Mutating a minibinder against ribonuclease 3

An arginine on one helix of ribonuclease 3 sits among a tyrosine, an alanine and two aspartates of the starting binder. The target is a Pseudomonadota enzyme that cuts double-stranded RNA, and the binder is a helical protein of 63 residues. All structures and outcomes here are computed, with each effect judged from a model's rating of the interface and nothing measured in a lab.

Target: MPAELRELLGYNFADEELLTTALTHRSTGDASNYERLEFLGDRVLGLVIADLLIDAFPNEPEGDLSRRFHALVRRETLAEIARTAGFAPHIRMGEPEVESGERENDAILADIFESLLGAVYLDGGLAPVRVVVERYFGEALHATVEPPQDAKTSLQEWTQARGGNLPVYKLIGRKGPDHAPVFTVSVSVGPSSAAEGTGSSKRAAEQEAAANMLANLGDD

Starting binder: RVTPAQKASIYYTYQAFADAYDAGEGGYTDEDYDAATQRQLYAYMNPEGIEDLYSFIDRLRRR

Folding the sequences together gives this model.
């Protein structure tokens, strides 16, 4: 077993075949691959993350905990952890898949991270899994950074600070070819204040409309 | 008063829904999107709206 893998995981396998299996993609054609371990690891990760959240946020209701949970265990999150950790070069897969860049595939990276946790669980139990999870999720678990404040949110704050009407968005047009549509949205704040925005999606057009409205209101 | 943790939860809950709507997933209508957007903007400034937003999105996912 490479010393690099031991150091990346912070865990020394007693059964090194589990580690090999956890890193083995189905494209190898091997009798054993990561899929069964990924199934187990998904549930083990979920248990450990839920346990950490309950402990860290004892006053948050179930809905808030559930939303934190899903943000932490999203495929994109798991893939970025696996990529940053450096597991990708160690994935065993077929040569065509390697040549096509599949070691950088988000789905495979996320599956590999989960399968590694499944393997650690079978080899050493829940305690070492918790250590691995804390190593990679510790900062993300305790993050308190507010979300980016976009134009729609800023306009909402502006109107509420003044006791005014909530902004109302209305789709007023869609043009251009189907593969490159241009949406036009208006936003109104009360009876005589309106602005428009355009974008490649309804949501993008709403953001520009809000930004344009905020620029207009800044003159007042 | 909406706390920073509540603001993050509101944002990510809405973002996940809005991303699915943009992708055409879940069968969400423009009316569903508009109603969710209005609830998100309200809940971001008014803590009493937070449960209504979450319940609304949960009901849409279960349809």
């Amino acid at each position: 077993m490479p010393a690099e893998l031991r150091e990346l995981l912070g865990y020394n396998f007693a059964d090194e075949e589990l580690l090999t299996t956890a890193l083995t993609h189905r494209s190898t054609g091997d009798a054993s691959n990561y899929e069964r371990l990924e199934f187990l690891g998904d549930r083990v990760l979920g248990l450990v993350i839920a346990d950490l959240l309950i402990d860290a946020f004892p006053n948050e209701p179930e809905g808030d905990l559930s939303r934190r949970f899903h943000a932490l265990v999203r495929r994109e999150t798991l893939a970025e952890i696996a990529r940053t950790a450096g597991f990708a070069p160690h994935i065993r897969m077929g040569e065509p898949e390697v040549e096509s860049g599949e070691r950088e595939n988000d789905a495979i990276l996320a599956d590999i991270f989960e399968s590694l946790l499944g393997a650690v669980y079978l080899d050493g139990g829940l305690a070492p899994v918790r250590v691995v999870v804390e190593r990679y999720f510790g900062e993300a678990l305790h993050a308190t950074v507010e979300p980016p404040q976009d134009a729609k949110t800023s306009l909402q704050e502006w109107t509420q600070a003044r006791g005014g009407n909530l902004p109302v968005y209305k789709l007023i047009g869609r043009k251009g070819p189907d593969h490159a549509p241009v949406f036009t949205v208006s936003v109104s704040v009360g009876p005589s204040s309106a602005a428009e925005g355009t974008g490649s999606s309804k949501r993008a057009a709403e953001q520009e409309a809000a930004a344009n409205m905020l620029a207009n209101l800044g003159d007042d | 008063r909406v706390t920073p943790a509540q603001k993050a939860s509101i944002y990510y809950t809405y973002q996940a829904f809005a991303d699915a709507y943009d992708a055409g997933e879940g069968g969400y209508t423009d009316e569903d999107y508009d109603a969710a957007t209005q609830r998100q903007l309200y809940a971001y400034m008014n803590p009493e709206g937070i449960e209504d937003l979450y319940s609304f999105i949960d009901r849409l996912r279960r349809r």

That arginine is the target's Arg203, beside Lys202 and Glu206. The site also takes in Arg67, a loop from Val145 to Asp150, and the helix that follows it. Mutations always refer to the binder, and each candidate is compared with the baseline, the best design so far.

K7M, in the binder's first helix, scores below the starting design. Lys7 only grazes the target's Glu146, Pro147 and Glu157, yet methionine leaves no reliable pose. A positive charge may suit this acidic neighborhood even without close contact.

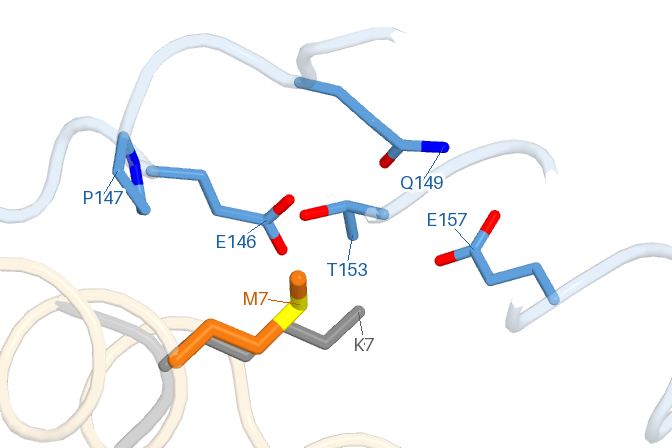
K7M laid onto the earlier pose near target Glu146, Pro147 and Glu157, with the old side chain gray, the new one orange and target residues blue. In every panel, a dashed line is a polar contact in that particular model; some don't hold up in repeat predictions, and the text doesn't count them.

Y21F leaves predicted affinity about level. Tyr21, also in the first helix, just brushes the target's Lys202, and phenylalanine makes no lasting contact. The hydroxyl appears dispensable, and the baseline stays.

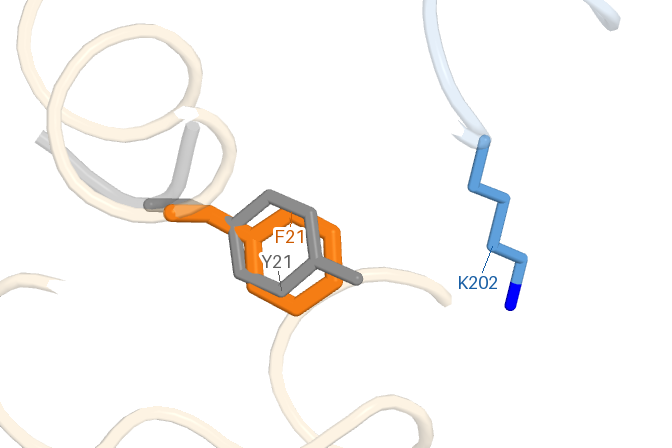
Y21F near target Lys202.

With P4W/A5E/Y11W, predicted affinity rises. Pro4 rests only on the target's Glu146, whereas Trp4 also covers Arg67 and Val145. Trp11 extends the old tyrosine's contact with Pro147 and Pro148 to Gln149 and Asp150. Glu5 comes just within reach of Arg67, which alanine did not, and the binder's Lys7 gains a salt bridge to Glu157. Broad indole rings plausibly suit this proline-rich loop, though no single mutation can take the credit. All three enter the baseline.

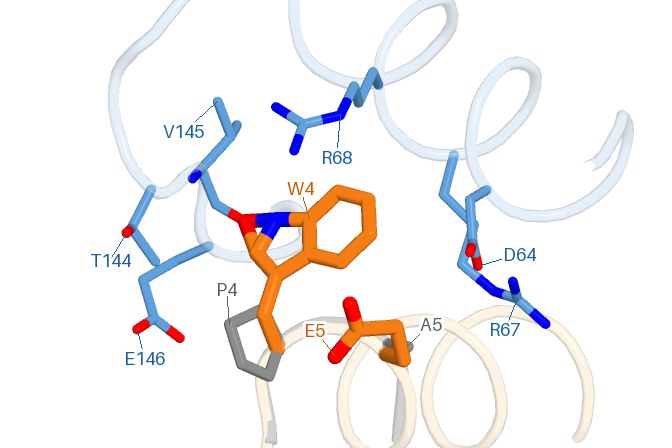
P4W and A5E near target Arg67, Val145 and Glu146, with the old binder laid onto the new pose.

W4R/Y21Q/L41H scores far below the baseline, and the model cannot place it with confidence. It replaces the tryptophan lying on the target's Arg67, the peripheral Tyr21, and a second-helix leucine packed against Lys152 and Gln156. Charge repulsion at position 4 and lost hydrophobic packing at 41 are both possible, but cannot be separated.

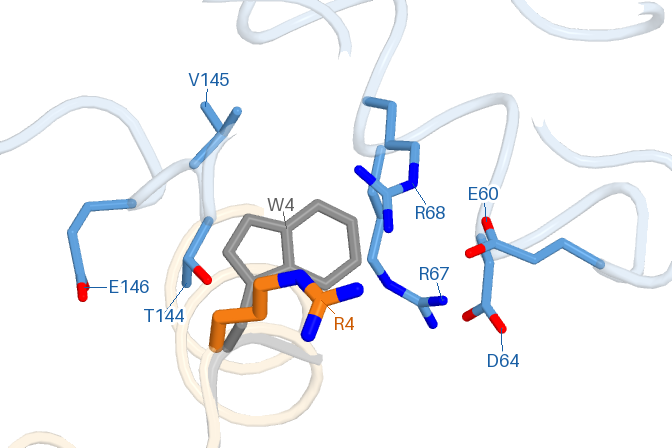
W4R laid onto the earlier pose near target Arg67, Val145 and Glu146.

M45Y makes predicted affinity fall sharply. Met45, at the end of the second helix, lies against the target's Glu157 and Gln160, and tyrosine there gives no dependable pose. A flexible chain may follow this surface better than a rigid ring.

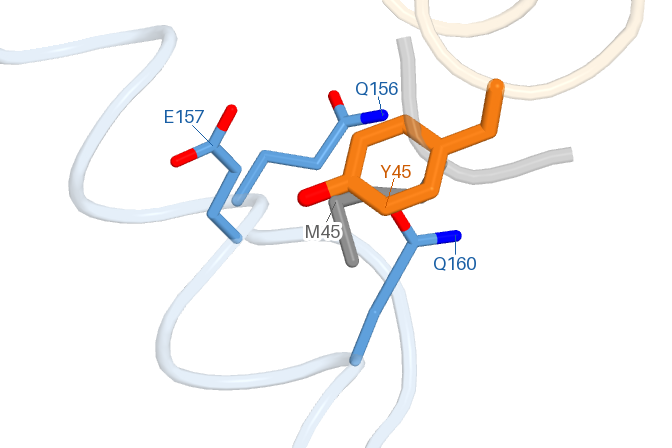
M45Y beside target Gln156, Glu157 and Gln160.

A8T scores about the same as the baseline and is not kept. In the first helix, Ala8 packs against the target's Arg67, while threonine only skims Pro147, and Trp4 loses its own contact with Arg67. These contacts can evidently shift at little cost.

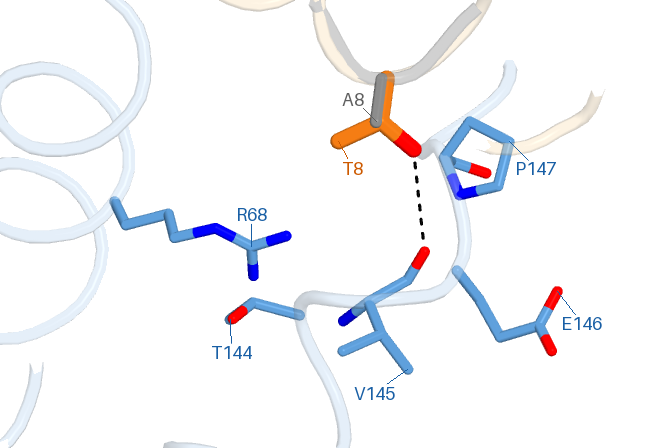
A8T near target Glu146 and Pro147, with the old binder laid onto the new pose.

For K7P/A8P/M45F, predicted affinity falls steeply and no convincing pose remains. The mutations remove Lys7 from the target's Pro147 and Glu157, Ala8 from Arg67, and Met45 from Glu157 and Gln160. Consecutive prolines probably disrupt the first helix, and position 45 again receives a ring, so there are several suspects.

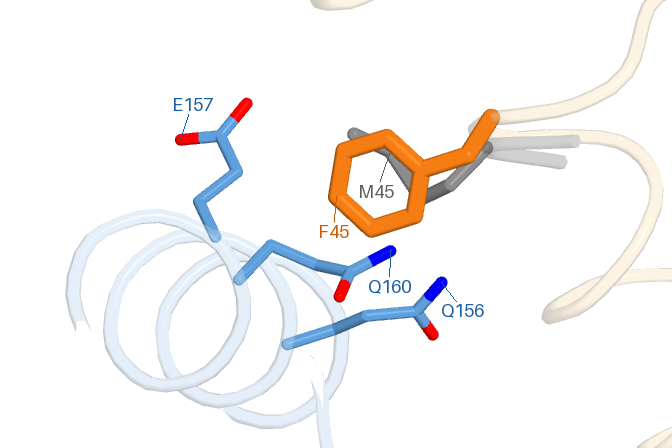
M45F beside target Gln156, Glu157 and Gln160.

Y33L scores far below the baseline. From the second helix, Tyr33 packs against the target's Lys202, Arg203 and Glu206 and hydrogen bonds to Lys152 and Glu206. Leucine offers neither a flat ring nor a hydroxyl, which likely explains why the pose becomes uncertain.

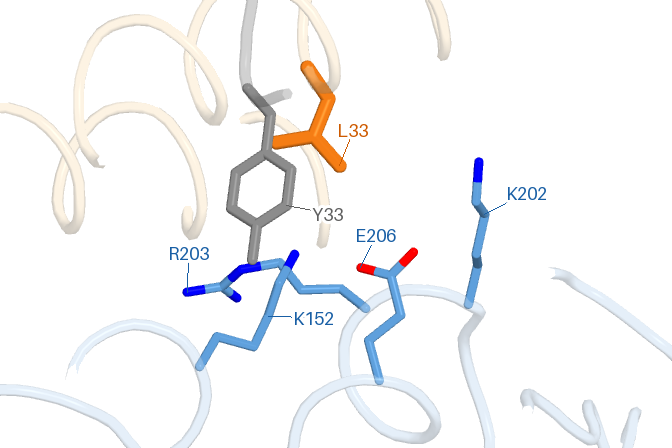
Y33L among target Lys152, Lys202, Arg203 and Glu206.

Predicted affinity falls with W4E/W11Y/E31D. Glu4 merely brushes the target's Glu146 and Pro147, giving up the tryptophan's packing on Arg67 and Val145. Tyr11 keeps Pro148 and hydrogen bonds to Asp150, but covers less of the loop. Position 31 has no stable contact with either acid, so the two lost tryptophans are the likelier cause.

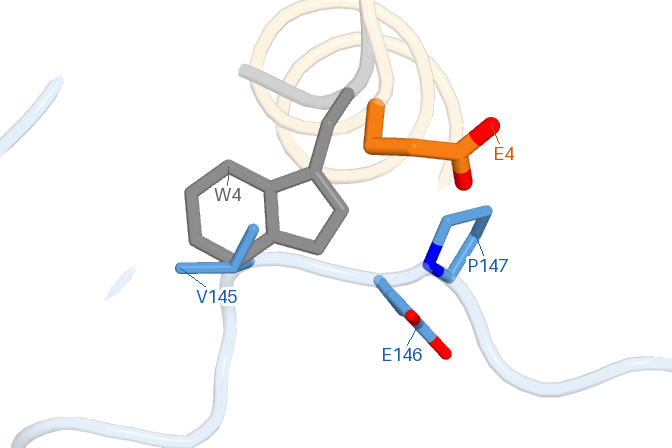
W4E near target Val145, Glu146 and Pro147, with the old binder laid onto the new pose.

K7N/A8W/A18W scores far below the baseline, without a trustworthy pose. Asparagine cannot form Lys7's salt bridge to the target's Glu157, and tryptophans replace alanines that sit against Arg67 and Arg203. Crowding is plausible, although the lost lysine could also be responsible.

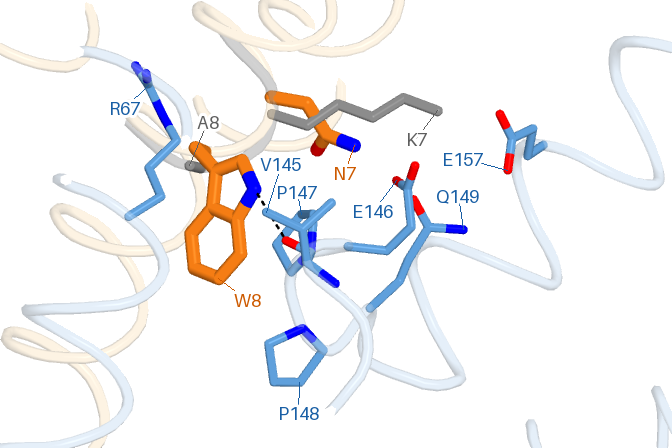
A8W and K7N near target Arg67, Pro147 and Glu157.

K7Y brings a large fall in predicted affinity. Lys7 both packs on the target's Pro147 and pairs with Glu157, and with tyrosine the model finds no settled pose. Like methionine, tyrosine offers packing surface without charge, which suggests that the charge matters here.

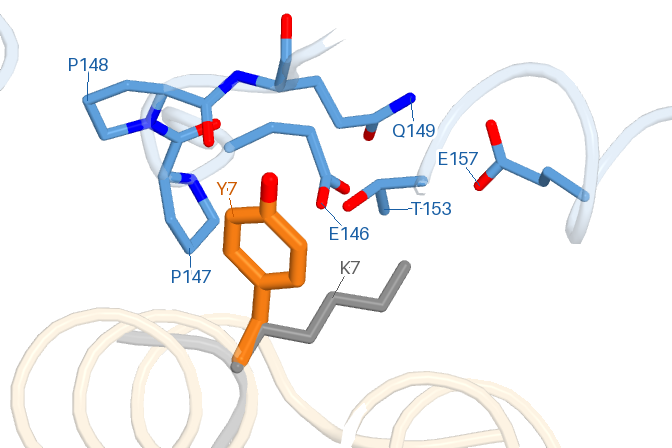
K7Y laid onto the earlier pose near target Pro147 and Glu157.

L41W also scores far below the baseline. Leu41 fits against the target's Lys152 and Gln156, and the tryptophan variant cannot be placed reliably. The space along this helix may be too tight for an indole.

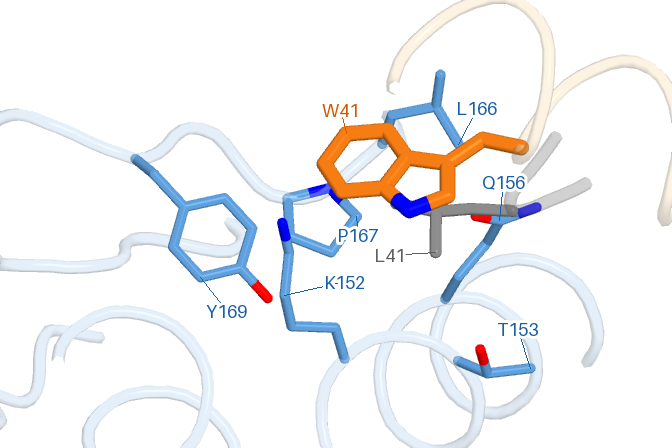
L41W near target Lys152, Thr153 and Gln156.

With A8E, predicted affinity rises sharply. Position 8 trades alanine's contact with the target's Arg67 for glutamate packing on Pro148. Meanwhile, the binder's Glu5 forms a salt bridge with Arg67, and Leu41 gains contact with Thr153. Glu8 makes no salt bridge itself, so the benefit may come from a better seating of the binder. A8E joins the baseline.

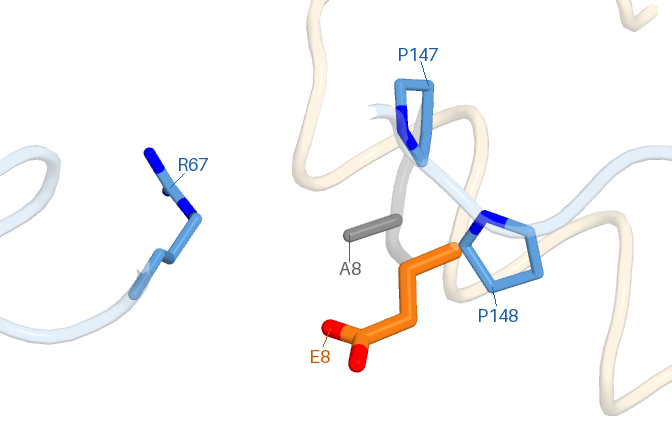
A8E near target Arg67, Pro147 and Pro148.

W4D scores far below this baseline. Trp4 now packs on the target's Arg67, Glu146 and Pro147 and hydrogen bonds to the backbone of Val145. Aspartate keeps Pro147 and pairs with Arg67, but Glu5 loses its bridge to that arginine. The variant seems to swap one salt bridge for another while surrendering the indole's surface and hydrogen bond.

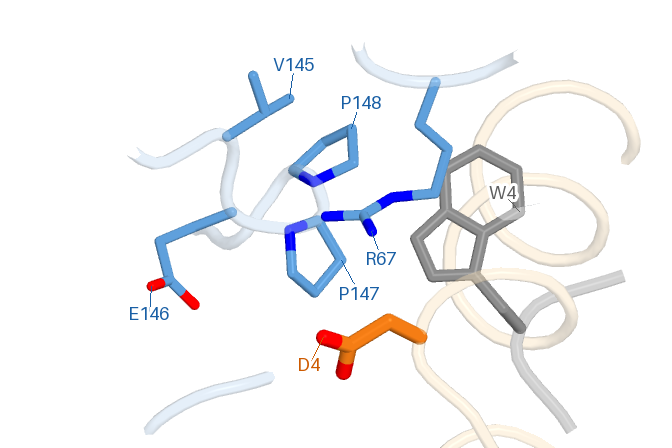
W4D near target Arg67, Val145, Glu146 and Pro147.

Predicted affinity falls a long way with E5R/Q15N/D34S. Arg5 puts a positive charge beside the target's Arg67, where Glu5 made a salt bridge. Asn15 preserves glutamine's hydrogen bond to Arg203. Ser34 loses aspartate's bridge to Lys202, along with its unfavorable proximity to Glu206, and the binder's Asp30 picks up Lys202 instead. The charge reversal is the most likely cause, though it is not tested alone.

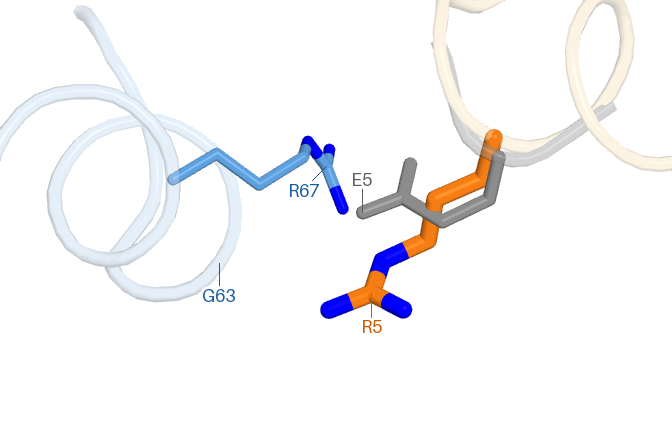
E5R near target Gly63 and Arg67.

Y44S scores below the baseline. Tyr44, in the second helix, packs on the target's Gln149 and Thr153 and hydrogen bonds to Gln149 and the backbone of Pro148. Serine hardly reaches Thr153 and Glu157. The binder's Glu8 and Tyr12 also come off Pro148, which a new hydrogen bond from Gln40 to Thr153 does not offset. The tyrosine probably helps hold the loop against both helices.

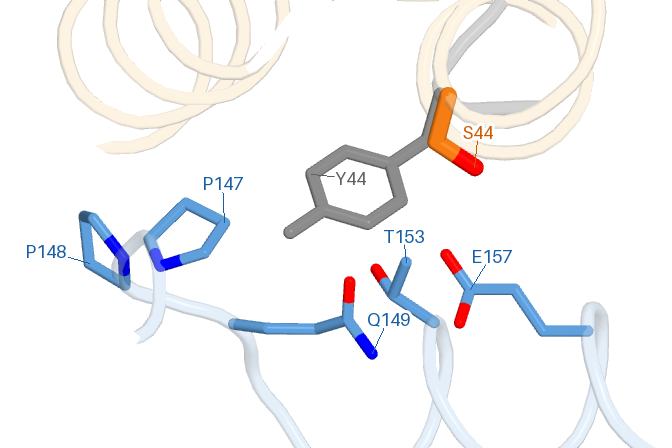
Y44S near target Pro148, Gln149, Thr153 and Glu157.

Q40F scores above the baseline and is kept. Gln40, a turn before Tyr44, makes only glancing contact with the target's Thr153, whereas phenylalanine packs against it, plausibly covering its methyl group. The backbone of the binder's Ala18 gains a hydrogen bond to Arg203, and Met45 reaches Gln156. Lys7 loses its salt bridge to Glu157, so that particular pairing is not essential.

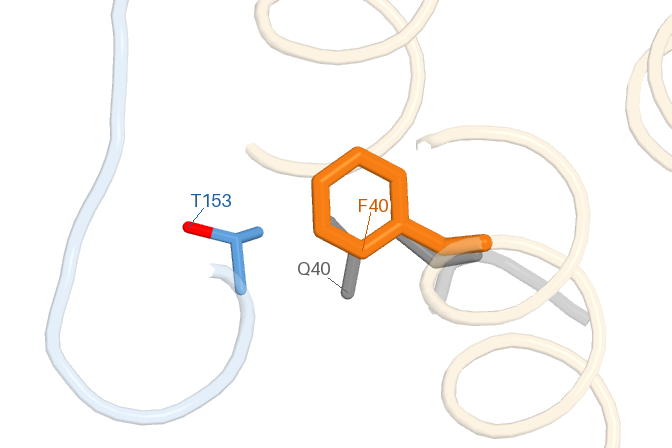
Q40F beside target Thr153.

The best design carries P4W/A5E/A8E/Y11W/Q40F. It scores far above the starting binder, and its interface is predicted with confidence.

Final binder: RVTWEQKESIWYTYQAFADAYDAGEGGYTDEDYDAATQRFLYAYMNPEGIEDLYSFIDRLRRR

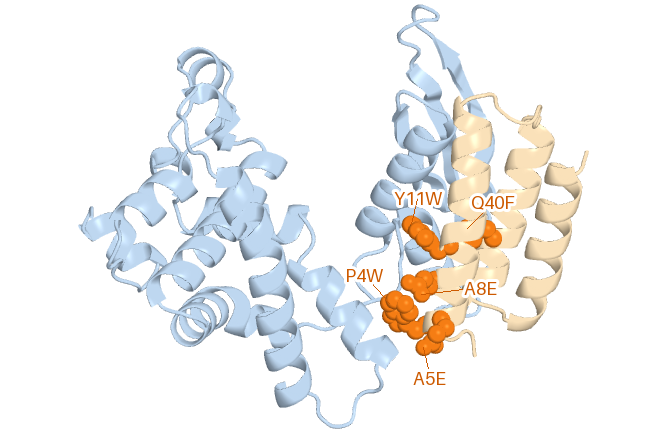
The final complex, with the target pale blue, the binder pale orange and the side chains that differ from the start as orange spheres.

The predictions favor broad aromatic side chains along the target's loop: tryptophan at binder position 4, tyrosine at 44 and, on less direct evidence, tryptophan at 11. They also favor glutamate at 8 against Pro148, an acid at 5 facing Arg67, and lysine at 7 near the acidic residues. Against the target helix from Lys152 to Gln160, they favor phenylalanine at 40, with leucine at 41 and methionine at 45.

Around Arg203, the models want Tyr33 for its packing and hydrogen bonds. The binder's Asp19 and Asp22 pair with that arginine, although neither is tested by mutation. The predictions argue against bulky rings at 7, 41 and 45, acids in place of Trp4, and smaller side chains at 33 and 44. Less certainly, they also disfavor positive charge beside Arg67 and prolines within the first helix.